Mutations in a minibinder designed against PriB

The target is replication restart protein PriB from Haemophilus influenzae.

Target sequence: MLKSNLKIDNRFSVMGVVSQLPKRLKSPSGIEHCKFLLEHRSDQIESGFTRQAWLKMPVQISGNQLIEKTQSITVGSKILVVGFITSHKTQSGLCQLVLHAEQIEFID

Starting binder sequence: SEEEREIIEELIRLVEKYGRFPRLVRKLKKVRAKGGMTLEDVDEIISLLEDALEDTFKSVLLEDEGEELERDFKRMLELQAKLKKIAEEKRAQ

A model of the two together, with the target as the first chain:
């Protein structure tokens, strides 16, 4: 019987508006990266009540084919981002979540 | 050489500022104290610096308030390139 090689799930999806001009850099290993901030605002239902959800998610887009889709991203772009999340510890010691994009879809 | 000494001194200043790479700082200070670099020393420093650069790159990419950090990162890249040339020269001898 073959064992299934199931990947441990880490999947996060969010729609939002790009709120900062994307920053583009090439890593020391030569891989292209793009980082921007995605602002999400919505009303969600929690236990029968409306809860306002507001977040600003740093999104990192790395490498190859996906980086090409980022060429049209500007402040105000409405996009859906799907990927996995990690933590980054800042120089000041605070932790921030980062969404590593695996899919990007423009909304409109 | 004088060039090698200057590179090591500048790397110590850049790397110590951020307090995140104690093994690299220790190696740099050891090399400074003995007054010269073998090829093995240079290769080790290049390797430790590569790790430091990849980690620093994450901060440069992700943190919005890092003009000094980005400037220092670019300088560390330049110094690593100089060390790689020195390693090539030592291999060729």
């Amino acid at each position: 019987m073959l064992k299934s090689n199931l990947k441990i799930d880490n999947r996060f999806s969010v729609m939002g508006v790009v709120s900062q001009l994307p920053k583009r850099l090439k890593s020391p290993s030569g891989i292209e990266h793009c980082k921007f901030l995605l602002e999400h605002r919505s009303d969600q239902i929690e236990s029968g009540f409306t809860r306002q959800a507001w977040l600003k998610m740093p999104v990192q887009i790395s490498g190859n084919q996906l980086i090409e889709k980022t060429q049209s991203i500007t402040v105000g772009s409405k996009i859906l981002v799907v990927g996995f999340i990690t933590s980054h510890k800042t120089q000041s010691g605070l932790c921030q979540l980062v969404l590593h994009a695996e899919q990007i879809e423009f909304i409109d | 050489s004088e060039e090698e000494r200057e590179i090591i001194e500048e790397l110590i200043r850049l790397v110590e500022k951020y307090g995140r790479f104690p093994r690299l700082v220790r190696k740099l200070k050891k090399v400074r104290a003995k007054g010269g670099m073998t090829l093995e020393d240079v290769d080790e420093i290049i390797s430790l610096l590569e790790d430091a650069l990849e980690d620093t790159f994450k901060s440069v990419l992700l943190e919005d308030e890092g003009e000094e950090l980005e400037r220092d990162f670019k300088r560390m890249l330049e110094l690593q390139a100089k060390l790689k040339k020195i390693a090539e020269e030592k291999r060729a001898q």

Every structure and binding outcome here comes from computation, not measurement.

Where L53M and L62E are made in the starting design, which serves as the initial template, predicted affinity falls. Binder L62 rests against target H88 and V98 and hydrogen bonds through its backbone to target K35, whereas L53 only grazes target P28. The variant cannot be placed reliably, plausibly because a carboxylate suits the leucine's site poorly.

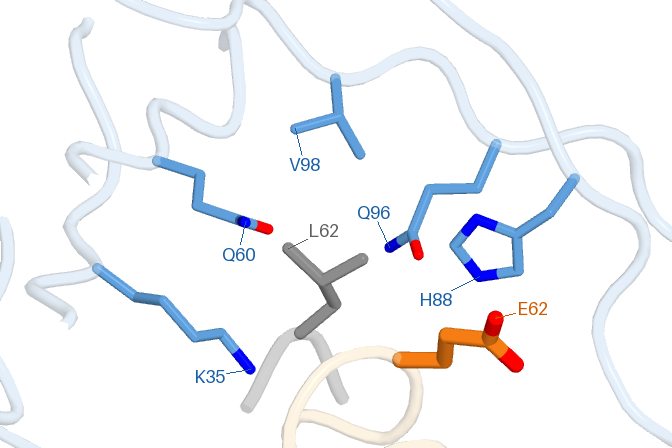
L62E is shown with the old side chain in gray, the new one in orange, and target residues including K35, H88 and V98 in blue. The close-ups each come from a single predicted structure, whose polar contacts are dashed; some don't hold up in repeat predictions, and the text doesn't count them.

On this prediction, D55P, F57Y and S59I together would make binding weaker. Binder F57 spans target L25 through P28 and H33, and tyrosine gives up K26 and P28. I59 replaces a hydrogen bond to target Q91 with packing. Position 55 has no lasting contact, but proline may distort helix 3, which would fit neighboring E54 losing target P28 and S29.

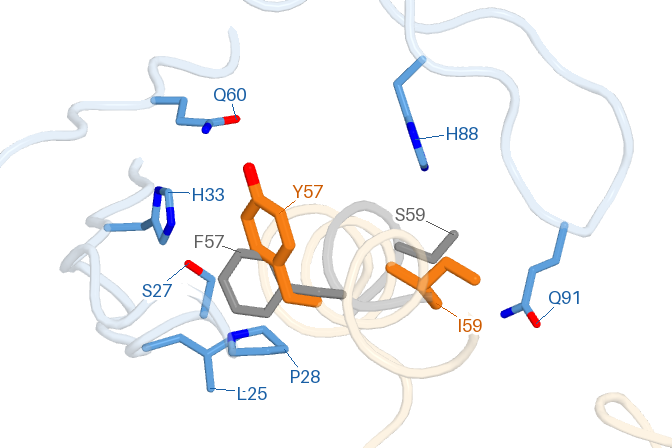
F57Y and S59I are shown with target L25, P28, H33 and Q91.

Binding-wise, the E63P/D64Y variant is predicted to be severely impaired. In the template's loop, E63 hydrogen bonds to target H88 and the Q91 backbone, while D64 bonds to target Q20 and forms a salt bridge with target K35. No dependable complex emerges, perhaps because both carboxylates are gone and proline constrains the loop.

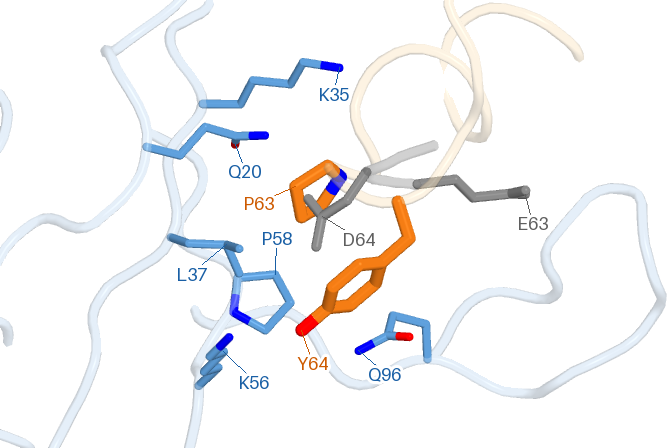
E63P and D64Y are shown near target Q20, K35 and K56, with the old binder superposed on the new pose.

The S59T/L61E/L62Q/E63H variant, modelled with the target, is seemingly a much weaker binder. Template L61 lies among target L25, H33, K35 and Q60, and L62 covers target H88 and V98. Making both leucines polar probably removes central hydrophobic packing, although the new arrangement is too uncertain to show this.

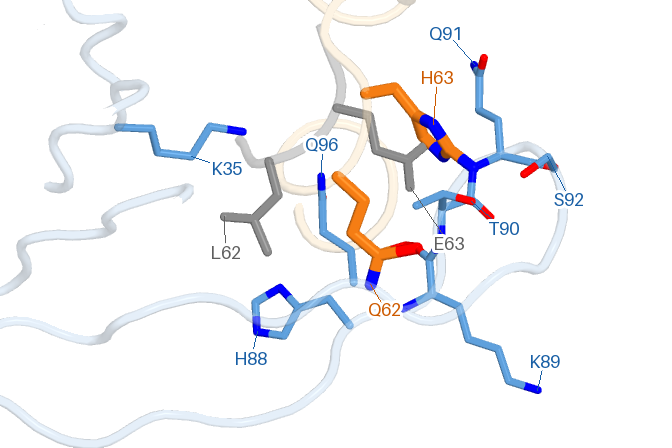
L62Q and E63H are shown with target K35, H88, T90 and Q91.

Where Y18R, S59I, E63M and F73L are made, computed affinity drops. The mutations remove the polar groups with which binder S59 and E63 bond to target Q91 and H88, and the F73 ring that meets target P28. Binder Y18 has only marginal contact to lose. Without a reliable placement, the contributions cannot be separated.

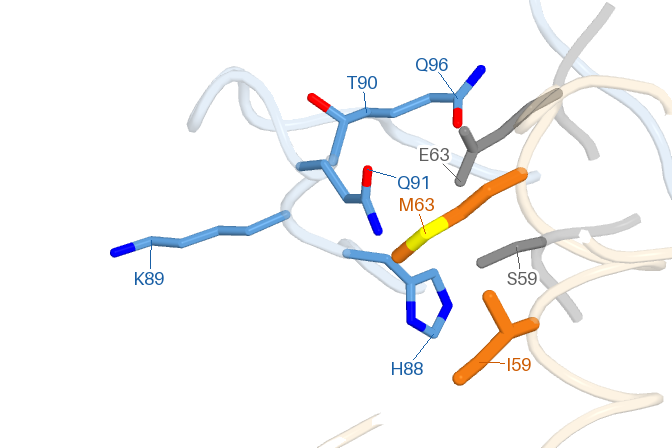
E63M and S59I are shown with target H88, T90 and Q91.

On this prediction, S59I and E63M alone would make binding much weaker. Neither new side chain can reproduce the template's hydrogen bonds to target H88 and Q91, and the binding mode is again unresolved. The contacts do not explain why this pair fares worse alone than with Y18R and F73L.

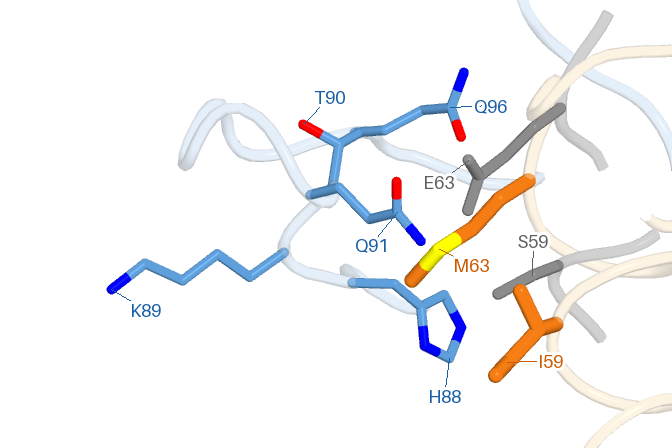
E63M and S59I appear beside target H88 through Q91 and Q96.

In binding terms, the D51A/S59I variant is predicted to be slightly improved, and it becomes the template. Position 51 has no stable contact before or after, and I59 lies against target Q91 instead of hydrogen bonding to it. Binder E65 now bonds to that glutamine, and L53 and F73 gain packing on target P28 and L25, respectively, although E54 loses its bond to target S29. Since isoleucine is tolerated here, E63M seems the likelier liability in the preceding variant.

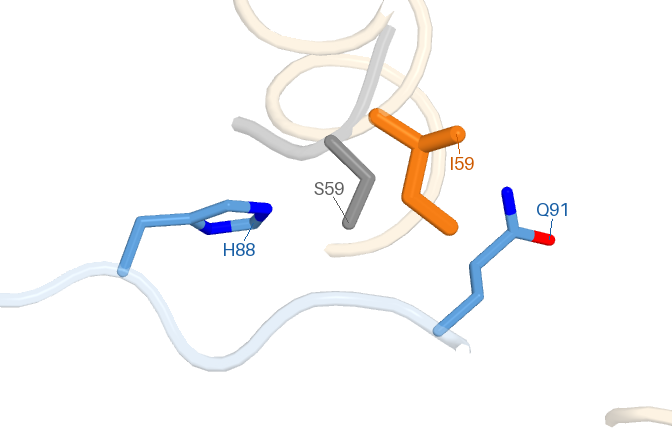
S59I is shown with target H88 and Q91.

The V15L/K58M/V60I variant, modelled in complex, appears to be a slightly weaker binder and is set aside. Binder position 15 stays off the interface and 58 remains at its fringe. V60 leans on target L25, whereas I60 instead makes a backbone hydrogen bond to target K23. New bonds elsewhere may not offset the lost packing by binder L53 and F73 and the lost salt bridge from E70 to target K23.

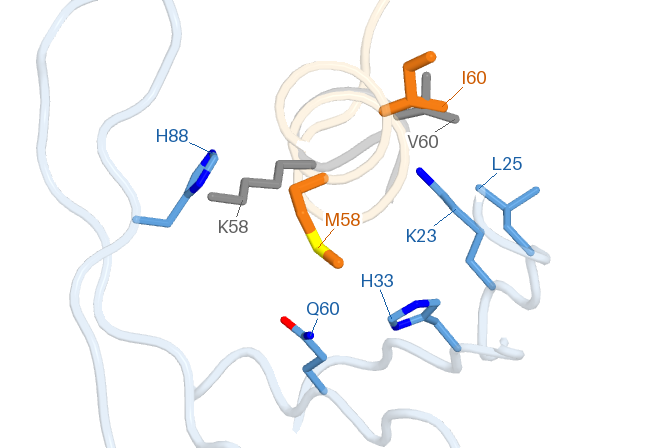
V60I and K58M are shown with target K23, L25, H33 and H88.

Where R20Q, F57L, V60Y and E65Q are made, expected affinity falls sharply. Binder F57 and V60 both cover target L25, while E65 bonds to target Q91 and R20 skims it. Shrinking one side chain over L25 while enlarging another may spoil the fit, but no trustworthy structure is available to single out a cause.

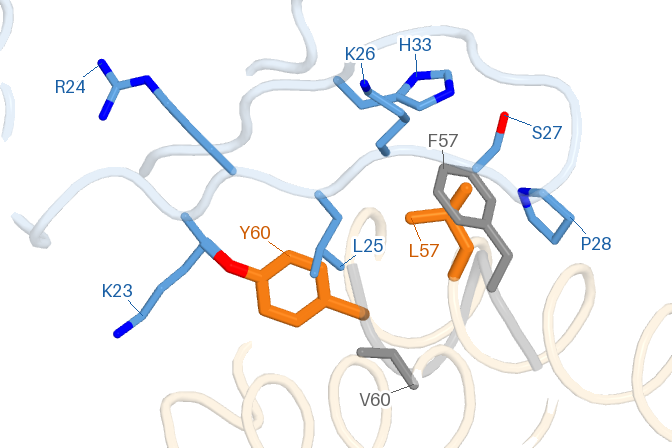
F57L and V60Y are shown with target K23, L25, P28 and H33.

On this prediction, K58M, L69M and F73Y would make binding stronger, and all three enter the template. Binder Y73 keeps the ring's contacts with target L25 and P28 and adds a hydrogen bond to the backbone of target K26. M58 only brushes target Q60 and H88, as M69 does target Q91. The added hydroxyl is an attractive explanation, since it anchors a ring that already fits, though F73Y is not tested alone.

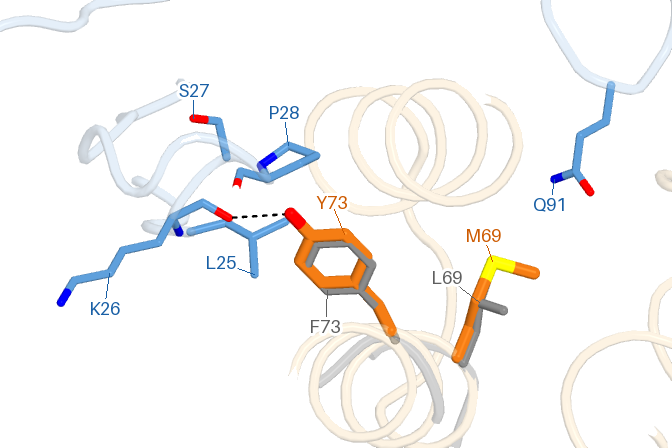
F73Y and L69M are shown with target L25, K26, P28 and Q91.

Binding-wise, the M58S/I59Q/L62D/D64H variant is computed to be greatly impaired. Three hydrophobic binder side chains become polar, including the leucine on target H88 and V98, and the acid paired with target K35 disappears. No convincing complex results. As with L62E, a charge at position 62 is a plausible contributor.

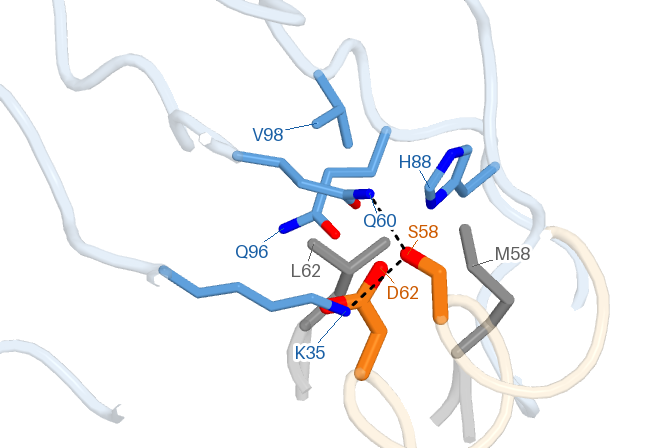
L62D and M58S are shown with target K35, Q60, H88 and V98.

The M58F/D64E/Y73L variant, as modelled, is seemingly a far weaker binder, with no settled position on the target. Leucine lacks the ring and hydroxyl with which binder Y73 engages target L25, K26 and P28. D64E keeps its charge but may misalign the salt bridge to target K35, and F58 may crowd the interface edge.

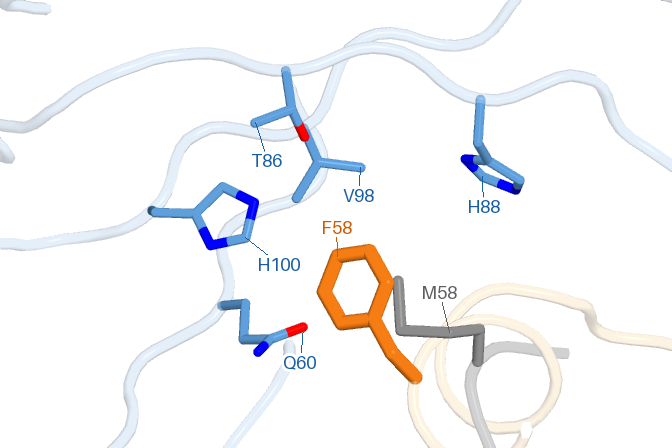
M58F is shown with target Q60, H88 and V98.

Where L61D, L62W, D64E and E65S are made, predicted affinity declines steeply. Aspartate puts a charge where binder L61 meets target L25 and H33, and tryptophan may be too large for the L62 site. The loop mutations alter the reach toward target K35 and Q91. These are inferences from the template, as the variant's own contacts are uncertain.

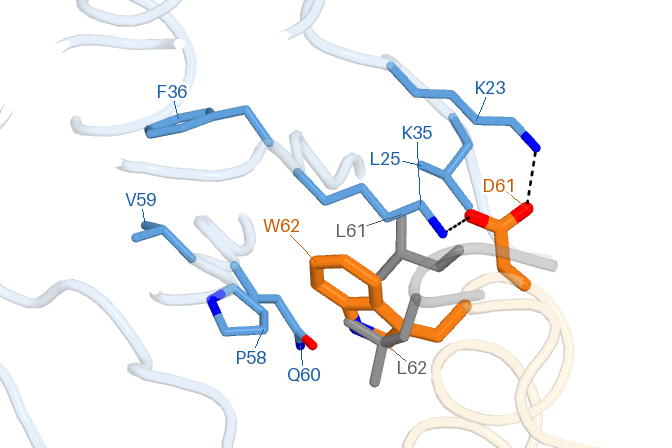
L61D and L62W are shown with target K23, L25, K35 and Q60.

On this prediction, R20S, F57T, I59L and E65Y would weaken binding greatly. Threonine is small and a poor helix former, so it probably cannot replace binder F57 across target L25, S27 and H33. The other three mutations all alter residues that meet target Q91. No reliable binding mode is found.

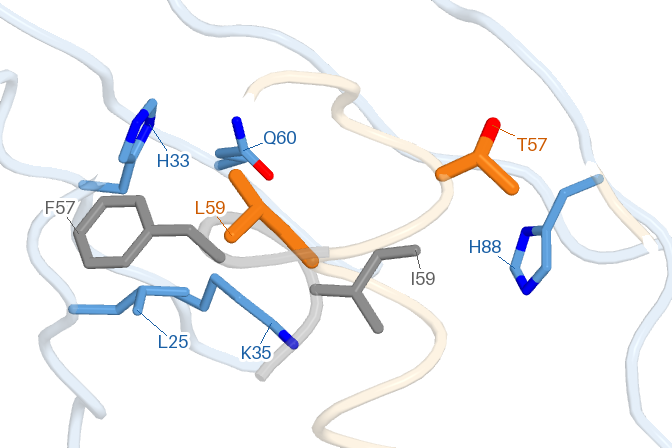
F57T and I59L are shown near target L25, H33 and H88, with the old binder superposed on the new pose.

For binding, the E65N/Y73I variant is predicted to be heavily impaired. Binder N65 retains the hydrogen bond to target Q91, but I73 loses the tyrosine's hold on target L25, K26 and P28. Binder V60 also leaves target L25, and L62 and E63 lose hydrogen bonds, though R20 and E54 gain some. The loss of tyrosine looks the more probable cause.

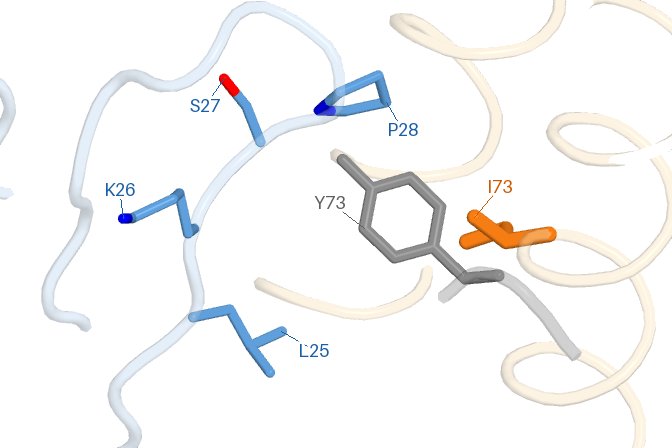
Y73I is shown with target L25, K26, S27 and P28.

The L61F/Y73L/E89A variant, modelled with the target, seems a much weaker binder and has no well-defined placement. Binder E89 has no persistent target contact, so suspicion falls on the other two sites. Phenylalanine may overfill the space that binder L61 occupies between target L25, H33, K35 and Q60, and the Y73 hydroxyl is again absent.

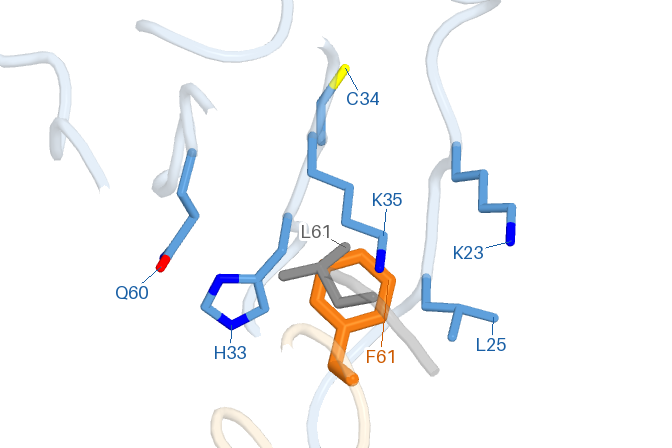
L61F is shown with target L25, H33, K35 and Q60.

Where Y18N, E54D, M58N and Y73L are made, computed affinity drops markedly. Binder L73 just reaches target L25 and loses K26 and P28, while the shorter D54 largely withdraws from target P28. Binder positions 18 and 58 contribute little contact either way, and the E70 salt bridge to target K23 is lost. The result again suggests that an aliphatic residue cannot stand in for Y73.

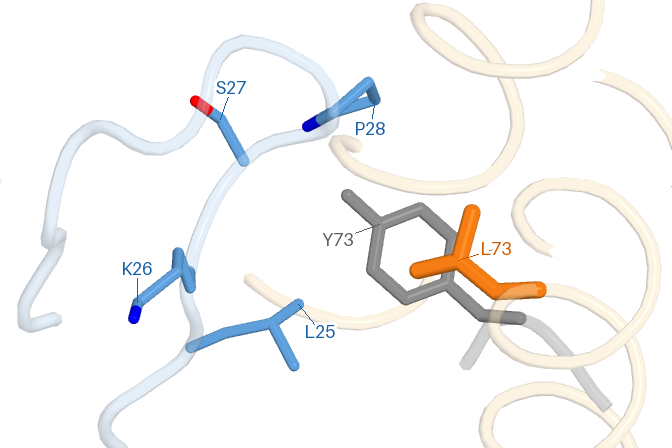
Y73L is shown with target L25, K26, S27 and P28.

On this prediction, R5M, E50D, F57L and Q80F would make binding slightly stronger, and the variant becomes the template. Binder L57 keeps target L25, S27 and H33 but releases K26 and P28, while F80 reaches target P28 from a position that had no regular contact. Binder M5 remains off the interface and D50 marginal. Binder V60 gains a backbone bond to target K23, L62 loses its bond to target K35, and Y73 leaves target P28. F80 may compensate for the smaller residue at 57, which fared badly alongside different mutations earlier, but no variant isolates this effect.

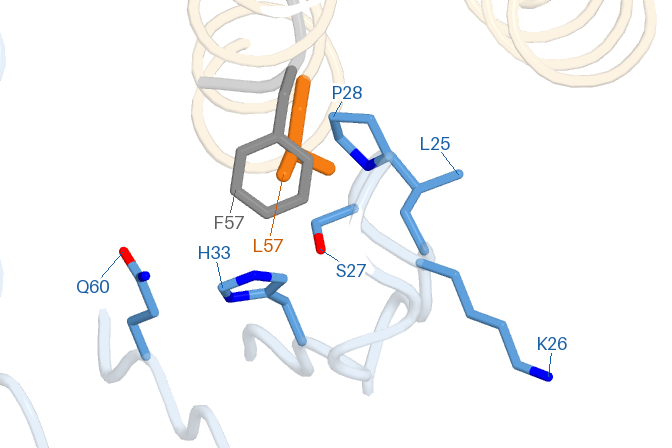
F57L is shown with target L25, S27, P28 and H33.

This variant is the best overall and is predicted to bind far better than the starting design, with moderate confidence in the modelled interface. It carries R5M, E50D, D51A, F57L, K58M, S59I, L69M, F73Y and Q80F.

Final binder sequence: SEEEMEIIEELIRLVEKYGRFPRLVRKLKKVRAKGGMTLEDVDEIISLLDAALEDTLMIVLLEDEGEEMERDYKRMLELFAKLKKIAEEKRAQ

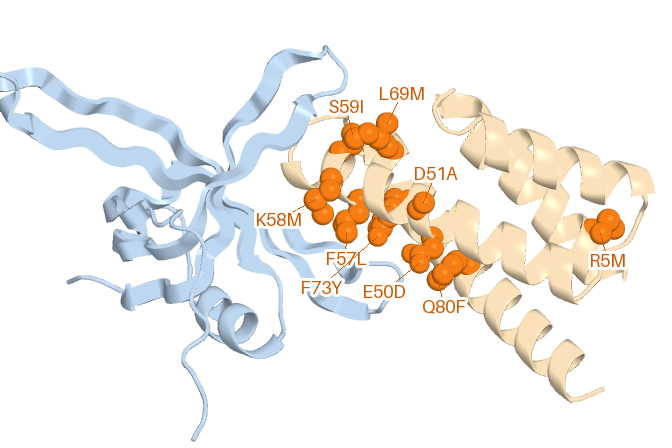
The final complex is shown with the target in pale blue, the binder in pale orange and the side chains that differ from the start as orange spheres.

The predictions favor a binder that lays hydrophobic side chains from helix 3 across the PriB strands: leucine or phenylalanine at 57 and leucine at 61 over target L25 and H33, valine at 60 beside target L25, and leucine at 62 on target H88 and V98. Isoleucine at 59 suits target Q91. From helix 4, they favor tyrosine at 73, combining packing on target L25 with a bond to the K26 backbone, while binder L77 and F80 join L53 and E54 around target P28. The connecting loop appears best kept polar, with E63 and E65 bonding to target H88 and Q91 and aspartate retained at 64.

Because the mutations come in groups, the cautions are also inferences. The predictions disfavor charged, polar or aromatic replacements for binder L61 and L62, aliphatic residues at 73, threonine at 57, loss of the E63 carboxylate, and proline at 55 or 63.